User: The target is the PABC domain of polyadenylate-binding protein 3 from Arabidopsis thaliana.

Target sequence: PISKLTSSLASASPADRTRMLGEQLYPLVERHEPLHVAKVTGMLLEMDQAEILHLMESPEALKSKVSEALDVLRLSVD

Starting antibody Fv, numbered sequentially along each chain: VH: QITLKESGPTLVKPTQTLTLTCTFSGFSLSTSDQDISWIRQPPGKALEWLALIFPNGFVVNNPSLKSRLTVTKDTSKNQVVLTMTNMDPVDTATYYCARVVNLFIFDYWGQGTLVTVSS VL: DIQMTQSPSSLSTSVGDRVTITCRASQGISSYLAWYQQKPGKAPKLLIYEASTLYSGVASRFSGSGSGTDFTFTISSLQPEDVATYFCQQLNNDDPTFGQGTKLEIK

Folding the sequences together gives this model.
């Protein structure tokens, strides 16, 4: 539940927050992008915590962000 | 010039924990949006991807090895560290760190360090 | 995971010859494939990504083609410095896998 997650995040180190958010976000991303779940999740974790929590509660917002991340991943190697 | 260099022990006994360090020059982990990966190559065999660490510290591990792997970074030292527990002779390989650009493309590799696991 | 099968396992040919190496994926990987060159005792060097895009600074005699499951790597005119092992790598998912390589020699 989001409330338990929010409570745990408040007491966690920055590195632990990233891991905790990633563990929760990963299965949600997988529903939209089963091939590049880890890469997309890692990219989405660059956003503010509040935005990440919003994506966890909004499937349409998450789908949109996953699509944006995939577009970035498909750009040429430079 | 971008370079990566692996350092750590070259001989490890079975069951021991391996710790390898990748040190970078020519770019900075503190200002770079680059992912770093660990890859190994057993003698005479195909390369095997081990793990990837994002700039924010999020780690993805090869699922077959994930219980044994820990990857961390120290941006102040420009280093990434691999720890692999419960080493076995089948883990004998040359270990590389590499810079990742998009979709697991590895454009800059370290020279590699051979780690032998033997009693 | 996605298995990458290369053919042939070794190849011996002459300077100036055209070299063709193939790579087959156990399932569709679209165009998400890279080719590397590895000389003995050295780290791999990226040559081609996205099946056919030449990496910056790589000689134009190297090329790649294919999509789906069947991919081809070509050296248009073999040079002495091209003696190496060549291998493919799929990047279609979060578990990249590599072919075991094709050892190229000059006879």
């Amino acid at each position: 539940p989001i409330s338990k997650l929010t409570s745990s995040l408040a007491s966690a180190s920055p590195a632990d927050r990233t891991r905790m958010l990633g563990e929760q976000l990963y299965p949600l991303v997988e529903r939209h992008e089963p091939l590049h779940v880890a890469k997309v999740t890692g990219m989405l974790l660059e956003m503010d915590q509040a935005e990440i929590l919003h994506l966890m509660e909004s499937p349409e917002a998450l789908k949109s962000k996953v699509s944006e991340a995939l577009d970035v991943l498909r750009l040429s190697v430079d | 010039q971008i370079t990566l260099k692996e350092s750590g022990p070259t001989l490890v006994k079975p069951t021991q924990t391996l710790t390898l360090t990748c040190t970078f020059s020519g770019f900075s982990l503190s200002t770079s949006d680059q992912d770093i990966s660990w890859i190994r190559q057993p003698p005479g065999k195909a390369l095997e991807w081990l793990a990837l660490i994002f700039p924010n510290g999020f780690v993805v591990n090869n699922p077959s090895l994930k219980s044994r792997l820990t990857v961390t970074k120290d941006t102040s030292k420009n280093q990434v560290v691999l720890t692999m527990t419960n080493m076995d002779p089948v883990d004998t390989a040359t270990y590389y760190c590499a810079r990742v650009v998009n979709l697991f493309i590895f454009d800059y590799w370290g020279q590699g360090t051979l780690v032998t696991v033997s009693s | 995971d996605i298995q990458m099968t290369q053919s042939p396992s070794s190849l011996s040919t002459s300077v100036g010859d055209r070299v063709t190496i193939t790579c087959r994926a156990s399932q569709g990987i679209s165009s998400y494939l890279a080719w590397y060159q590895q000389k003995p005792g050295k780290a791999p060097k990226l040559l081609i990504y996205e099946a056919s895009t030449l990496y910056s600074g790589v000689a134009s005699r190297f090329s790649g083609s294919g999509s789906g499951t069947d991919f081809t790597f070509t050296i248009s005119s073999l040079q002495p410095e091209d003696v190496a092992t060549y291998f493919c790598q799929q990047l279609n998912n979060d578990d990249p896998t590599f072919g075991q390589g094709t050892k190229l020699e000059i006879k």

Model: All structures and binding outcomes here are computed predictions that only experiments could confirm.

User: In the first round, should I expect heavy-chain V60T with light-chain Y32H to boost binding?

Model: No, expect a decline. In CDR-H2, Thr60 rests against target Ala38 just as valine does. In CDR-L1, Tyr32 hydrogen-bonds to target Arg74, which the shorter histidine hardly reaches. That lost bond is a plausible cause, though neither edit is tested alone. The starting design remains the running best.

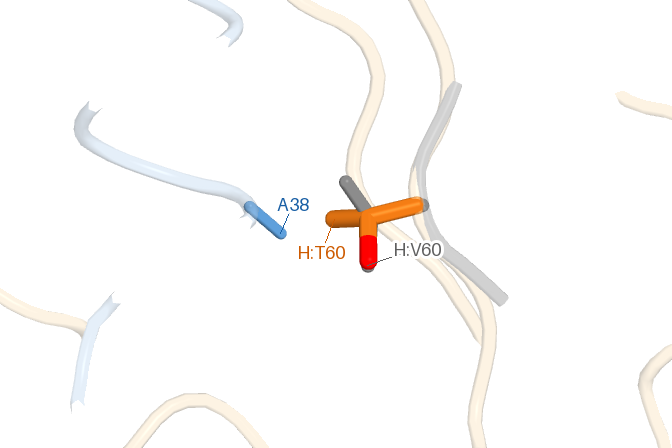
Heavy-chain V60T is shown beside target Ala38, with the old side chain gray, the new one orange and the target blue. Here and below, any dashes link polar atoms that lie close in one sampled model; a bond that most other predictions lack is treated as absent in the text.

User: Is binding worse or better with heavy-chain F58Y and F104W?

Model: Far better, by prediction, and both edits enter the running best. In CDR-H2, Tyr58 keeps phenylalanine's contacts with the target's helical residues Gly22, Thr41, Gly42 and Leu45, and also reaches Thr18. In CDR-H3, Trp104 lies against target Lys39 as Phe104 does. The larger aromatics may cover these surfaces more fully, but the gain belongs to the pair.

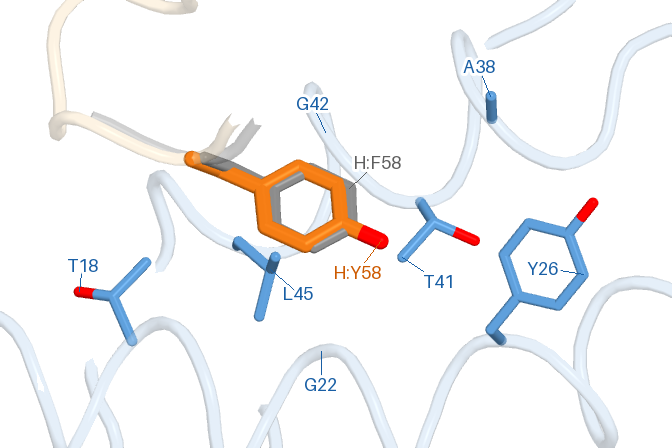
Heavy-chain F58Y is shown with target Thr18, Gly22, Thr41, Gly42 and Leu45.

User: Does the antibody bind better with heavy-chain Y58M?

Model: No, it is predicted to bind worse. Methionine retains target Thr41 and Leu45 but gives up Thr18, Gly22 and Gly42. Glycines leave shallow patches on a helix, which a flat ring probably covers better than a flexible chain. Nearby, heavy-chain Asn56 shifts its contacts, and heavy-chain Asp33 comes close to the like-charged target Glu46. Tyr58 stays.

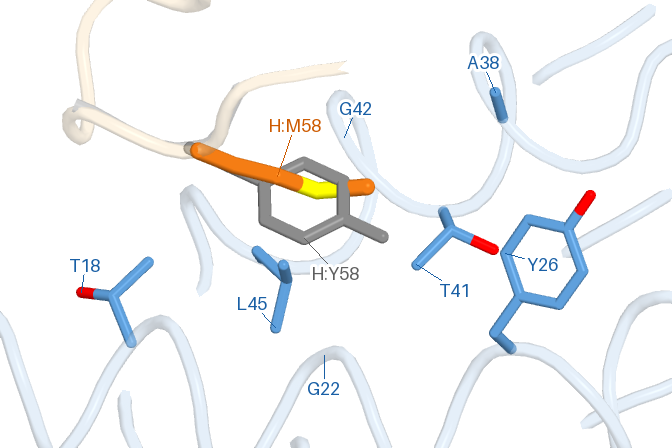
Heavy-chain Y58M appears among target Thr18, Gly22, Thr41, Gly42 and Leu45.

User: Explain briefly how heavy-chain N102I changes binding.

Model: It sharply erodes predicted binding. In CDR-H3, Asn102 touches target Leu73, hydrogen-bonds to the Leu75 backbone and uses its own backbone to bond with Lys39. Isoleucine touches target Leu73, Ser76 and Val77 but makes neither bond, and heavy-chain Val101 and Ile105 lose contact with Val77. Its branched side chain may distort the loop. The edit is dropped.

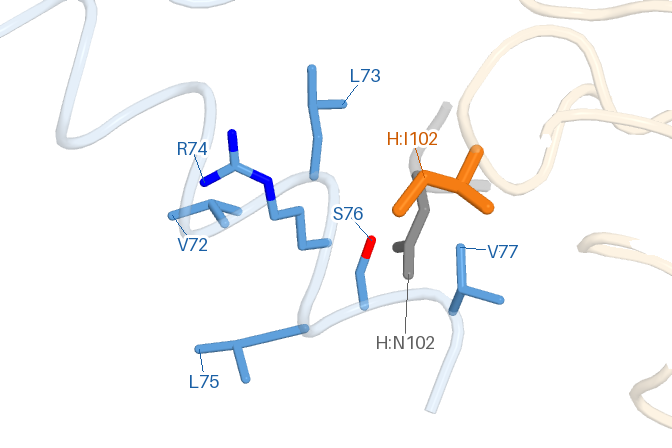
Heavy-chain N102I is drawn with target Leu73, Leu75, Ser76 and Val77.

User: Is light-chain D94R predicted to improve on the running best?

Model: No, it is a large predicted step backward. In CDR-L3, Asp94 pairs backbone to backbone with target Leu35, nestles against His36 and Ala38, and hydrogen-bonds to the backbone of Val37 and Ala38. A target helix begins here, and its exposed amide groups probably suit a short, negative side chain. The arginine variant cannot be placed reliably, so its contacts are unknown. Asp94 stays.

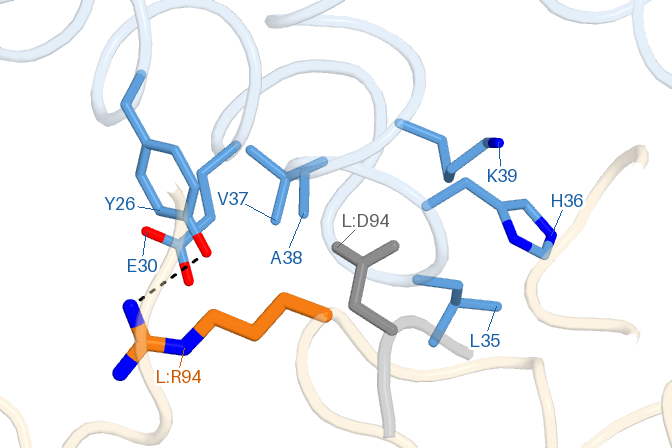
Light-chain D94R is shown with target Leu35, His36, Val37, Ala38 and Lys39.

User: Is heavy-chain N102G expected to keep, gain or lose binding?

Model: It is expected to gain binding, and it joins the running best. Glycine keeps the backbone hydrogen bond to target Lys39 while giving up asparagine's contacts with Leu73 and Leu75. Light-chain Tyr49 also loses its bond to the target Val77 backbone. These losses do not explain the gain. Perhaps glycine allows a loop shape that is harder for asparagine and much harder for isoleucine.

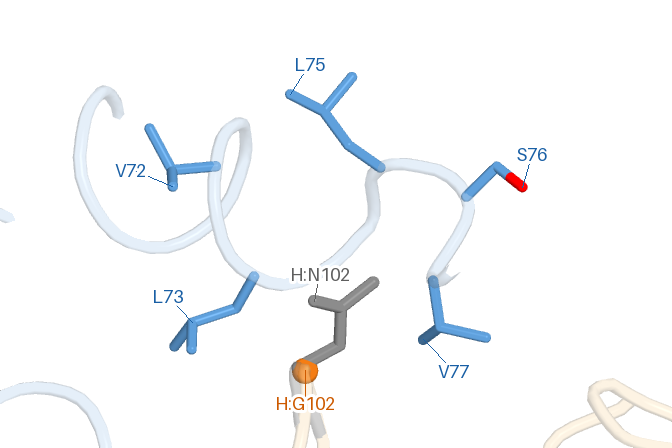
Heavy-chain N102G appears near target Leu73, Leu75, Ser76 and Val77.

User: Should I expect heavy-chain V101L with L103Q to boost binding?

Model: No, expect a steep decline. Both CDR-H3 positions keep their partners: target Val77 for position 101, and target His36 and Leu73 for position 103. Light-chain Tyr55 loses touch with Val77, but the contacts hardly account for so large a drop. Polar glutamine may sit poorly against Leu73, or the longer Leu101 may crowd its neighbors. Neither edit is kept.

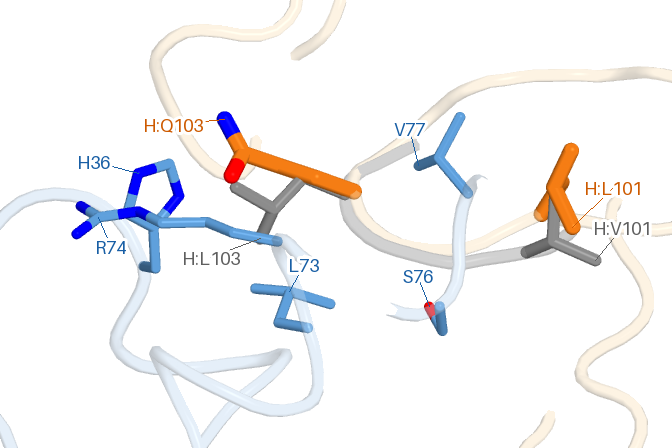
Heavy-chain V101L and L103Q are drawn with target His36, Leu73 and Val77.

User: Is binding worse or better with heavy-chain F54Y?

Model: Worse, as modelled. Either ring at this CDR-H2 position lies against target Lys39 and Gly42. Tyrosine adds a hydrogen bond to the Lys39 backbone, while heavy-chain Asn56 loses its backbone bond to target Glu46. The new bond may not repay the cost of taking a hydroxyl out of water and fitting it against the helix. Phe54 stays.

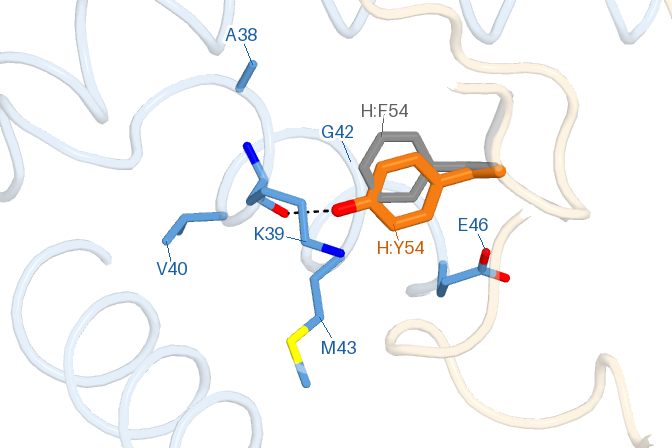
Heavy-chain F54Y is shown beside target Lys39, Gly42 and Glu46.

User: Does the antibody bind better with heavy-chain F54P and Y58I?

Model: No, predicted binding is far worse. In the running best, Phe54 covers target Lys39 and Gly42, and Tyr58 spans the adjoining patch around Gly22 and Leu45. The variant has no dependable modelled position on the target. Removing both rings probably strips away much of the CDR-H2 contact surface, and proline may also bend the backbone. Both edits are dropped.

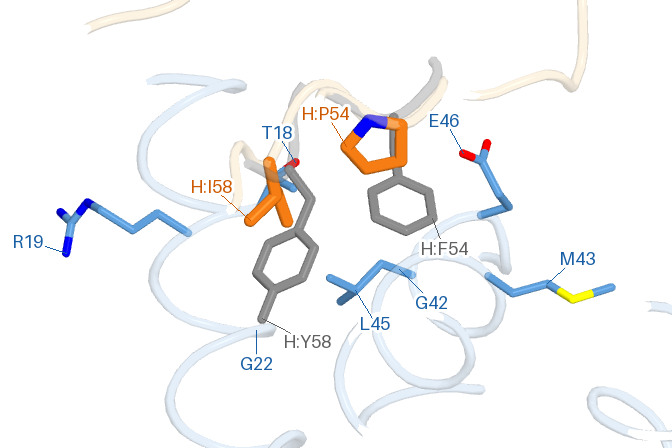
Heavy-chain F54P and Y58I are laid onto the earlier design's pose, near target Gly22, Gly42, Leu45 and Glu46.

User: How does light-chain Y49W change binding?

Model: It leaves predicted binding about as is. This framework tyrosine touches target Val77 and hydrogen-bonds to Ser76, whereas tryptophan keeps only the Val77 contact. The bond may be worth little, or the larger ring may make up for it. The running best keeps Tyr49.

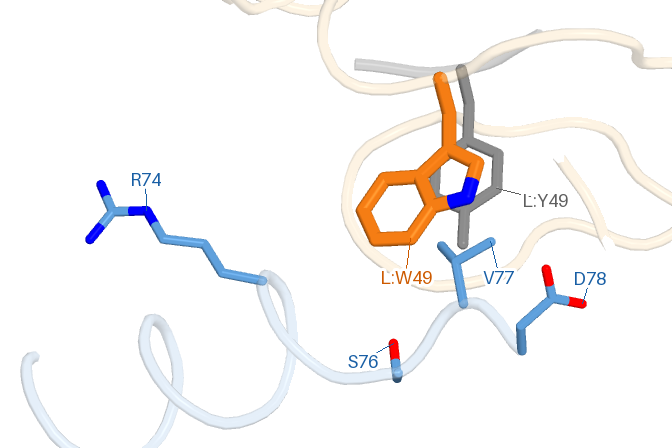
Light-chain Y49W appears with target Ser76, Val77 and Asp78.

User: Is heavy-chain V101W with L103H predicted to be an improvement?

Model: No, the prediction is a long step backward. Val101 sits against target Val77, but tryptophan only grazes Ser76 and Val77. His103 keeps leucine's contact with target Leu73 and trades His36 for Val77. CDR-H2 also loses contacts, and light-chain Glu50 approaches the similarly negative target Asp78. Together the edits may shift how the antibody sits, and neither is carried forward.

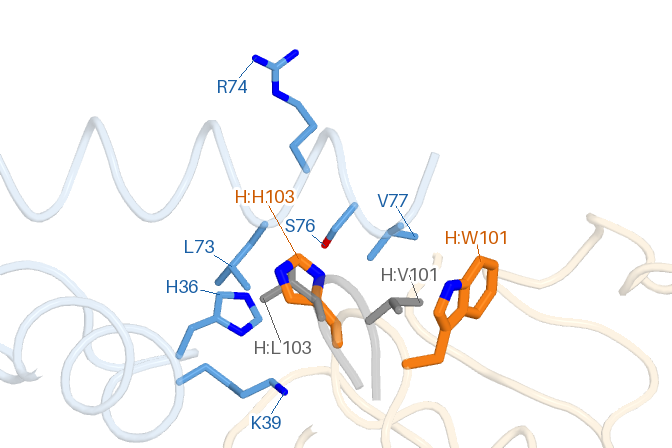
Heavy-chain V101W and L103H are shown with target His36, Leu73, Ser76 and Val77.

User: Should heavy-chain Y58W with light-chain N92Y keep, gain or lose binding?

Model: It is expected to keep about the same binding. Trp58 holds tyrosine's contacts and adds target Tyr26 and Ala38. In CDR-L3, Tyr92 preserves asparagine's backbone bond to target His36 and adds contact with Leu35. Meanwhile, light-chain Asp94 loses a bond it makes to the target Lys39 backbone in the running best. The wider contact brings no net gain, so neither edit is kept.

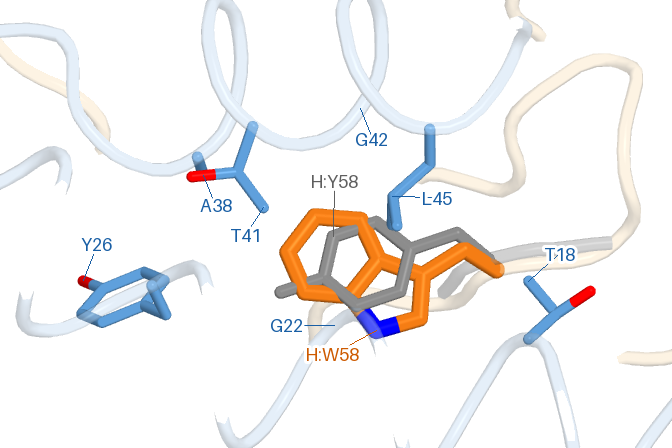
Heavy-chain Y58W is drawn among target Gly22, Tyr26, Ala38, Gly42 and Leu45.

User: Should I expect a boost from light-chain L91I and D94I?

Model: No, expect a large decline. In CDR-L3, position 91 only brushes target His36 with either side chain. Ile94 touches target Tyr26 but abandons aspartate's hydrogen bonds to Leu35, Val37, Ala38 and Lys39, and light-chain Asn92 loses its bond to His36. Losing that network is the likelier cause, consistent with D94R, although this round does not separate the edits. Both are dropped.

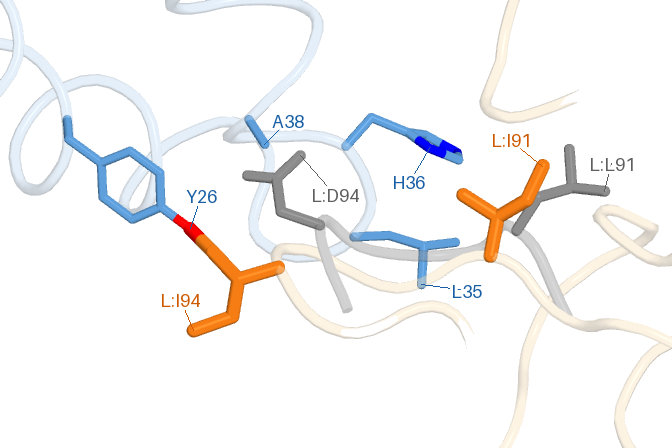
Light-chain L91I and D94I are shown with the old binder laid onto the new pose, near target Tyr26, Leu35, His36 and Ala38.

User: Is binding worse or better with heavy-chain Y58W alone?

Model: Neither; predicted binding is roughly unchanged. Tryptophan again adds target Tyr26 and Ala38, and light-chain Asp94 again loses its bond to Lys39. Heavy-chain Asp33 also nears the like-charged target Glu46, so gains and losses may cancel. The similar result with light-chain N92Y included suggests that edit contributes little. Tyr58 stays.

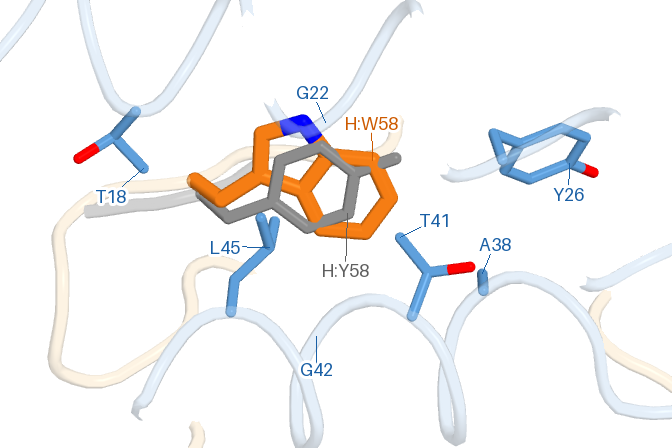
Heavy-chain Y58W appears with target Thr18, Gly22, Tyr26, Ala38 and Leu45.

User: Does the antibody bind better with heavy-chain Y58H and L103S?

Model: No, it is computed to bind far worse. Of tyrosine's target partners, His58 retains only Leu45. Ser103 replaces leucine's nonpolar contact with target His36 and Leu73 with a hydrogen bond to His36, and light-chain Tyr55 loses target Val77. Smaller, polar side chains probably leave both patches poorly covered, though each edit's share is unknown. Neither is kept.

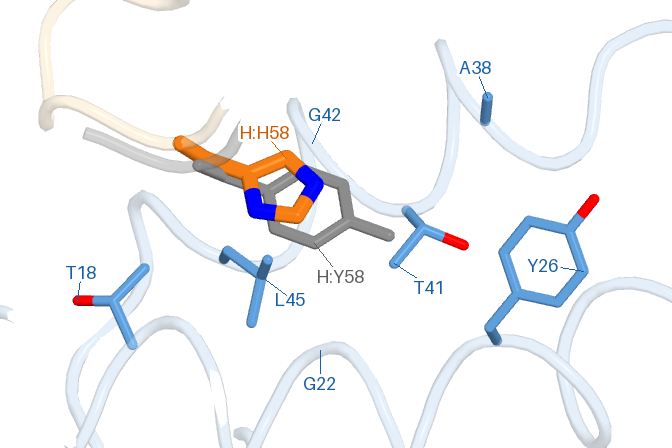
Heavy-chain Y58H is shown with target Thr18, Gly22, Thr41, Gly42 and Leu45.

User: Explain briefly how heavy-chain P55S with light-chain L91N changes binding.

Model: The pair boosts predicted binding and joins the running best. In CDR-H2, position 55 scarcely meets target Glu46 as either proline or serine. Asn91 makes a backbone hydrogen bond to target His36, which leucine only skims. Light-chain Tyr32 now also touches His36, and light-chain Tyr49 touches and hydrogen-bonds to target Asp78, while heavy-chain Asn56 loses bonds to target Leu45 and Glu46. The light chain may settle more closely, but either edit could be responsible.

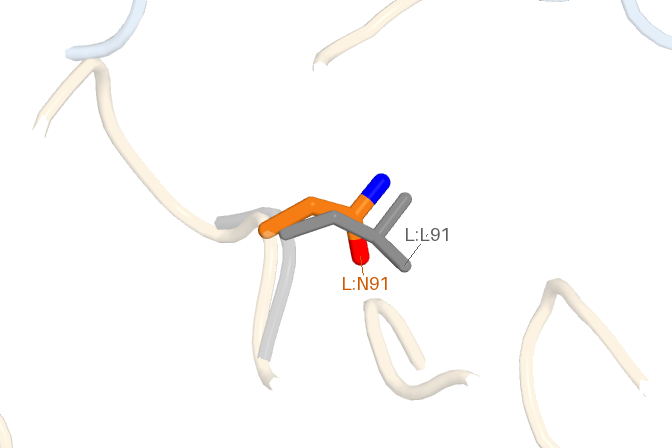
Light-chain L91N is shown with no target residue close enough to be drawn.

User: Which design is best overall?

Model: It is the one carrying heavy-chain P55S, F58Y, N102G and F104W with light-chain L91N. Its interface is modelled with confidence, and it is predicted to bind far better than the start.

Its sequence is: VH: QITLKESGPTLVKPTQTLTLTCTFSGFSLSTSDQDISWIRQPPGKALEWLALIFSNGYVVNNPSLKSRLTVTKDTSKNQVVLTMTNMDPVDTATYYCARVVGLWIFDYWGQGTLVTVSS VL: DIQMTQSPSSLSTSVGDRVTITCRASQGISSYLAWYQQKPGKAPKLLIYEASTLYSGVASRFSGSGSGTDFTFTISSLQPEDVATYFCQQNNNDDPTFGQGTKLEIK

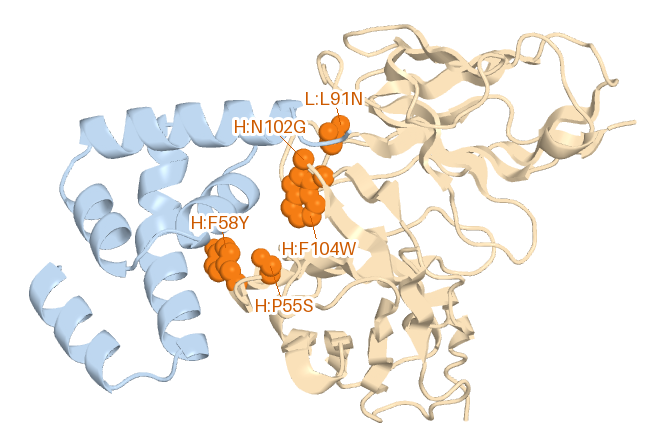
The whole final complex is shown with the target pale blue, the binder pale orange and the side chains that differ from the start as orange spheres.

User: What does this target want from a binder?

Model: The predictions favor broad aromatic rings over the target's helical face around Gly22 and Gly42: tyrosine or tryptophan at heavy-chain 58, and phenylalanine rather than tyrosine at heavy-chain 54. In the best design, target Lys39 is held by a salt bridge from heavy-chain Asp35 and by the rings of heavy-chain Phe54 and Trp104.

In CDR-H3 they favor glycine at 102, flanked by moderately sized nonpolar residues, with Val101 against target Val77 and Leu103 against target His36 and Leu73. On the light chain they favor Asp94, bonding to the target backbone from Leu35 to Lys39, supported by backbone bonds from positions 91 and 92 to His36. Light-chain Asn91 is favored in combination with heavy-chain Ser55.

They disfavor arginine at light-chain 94, isoleucine at heavy-chain 102 and methionine at heavy-chain 58, along with paired edits that remove light-chain Asp94, strip both CDR-H2 rings or make heavy-chain 103 polar. Extra contacts alone do not reliably improve predicted binding.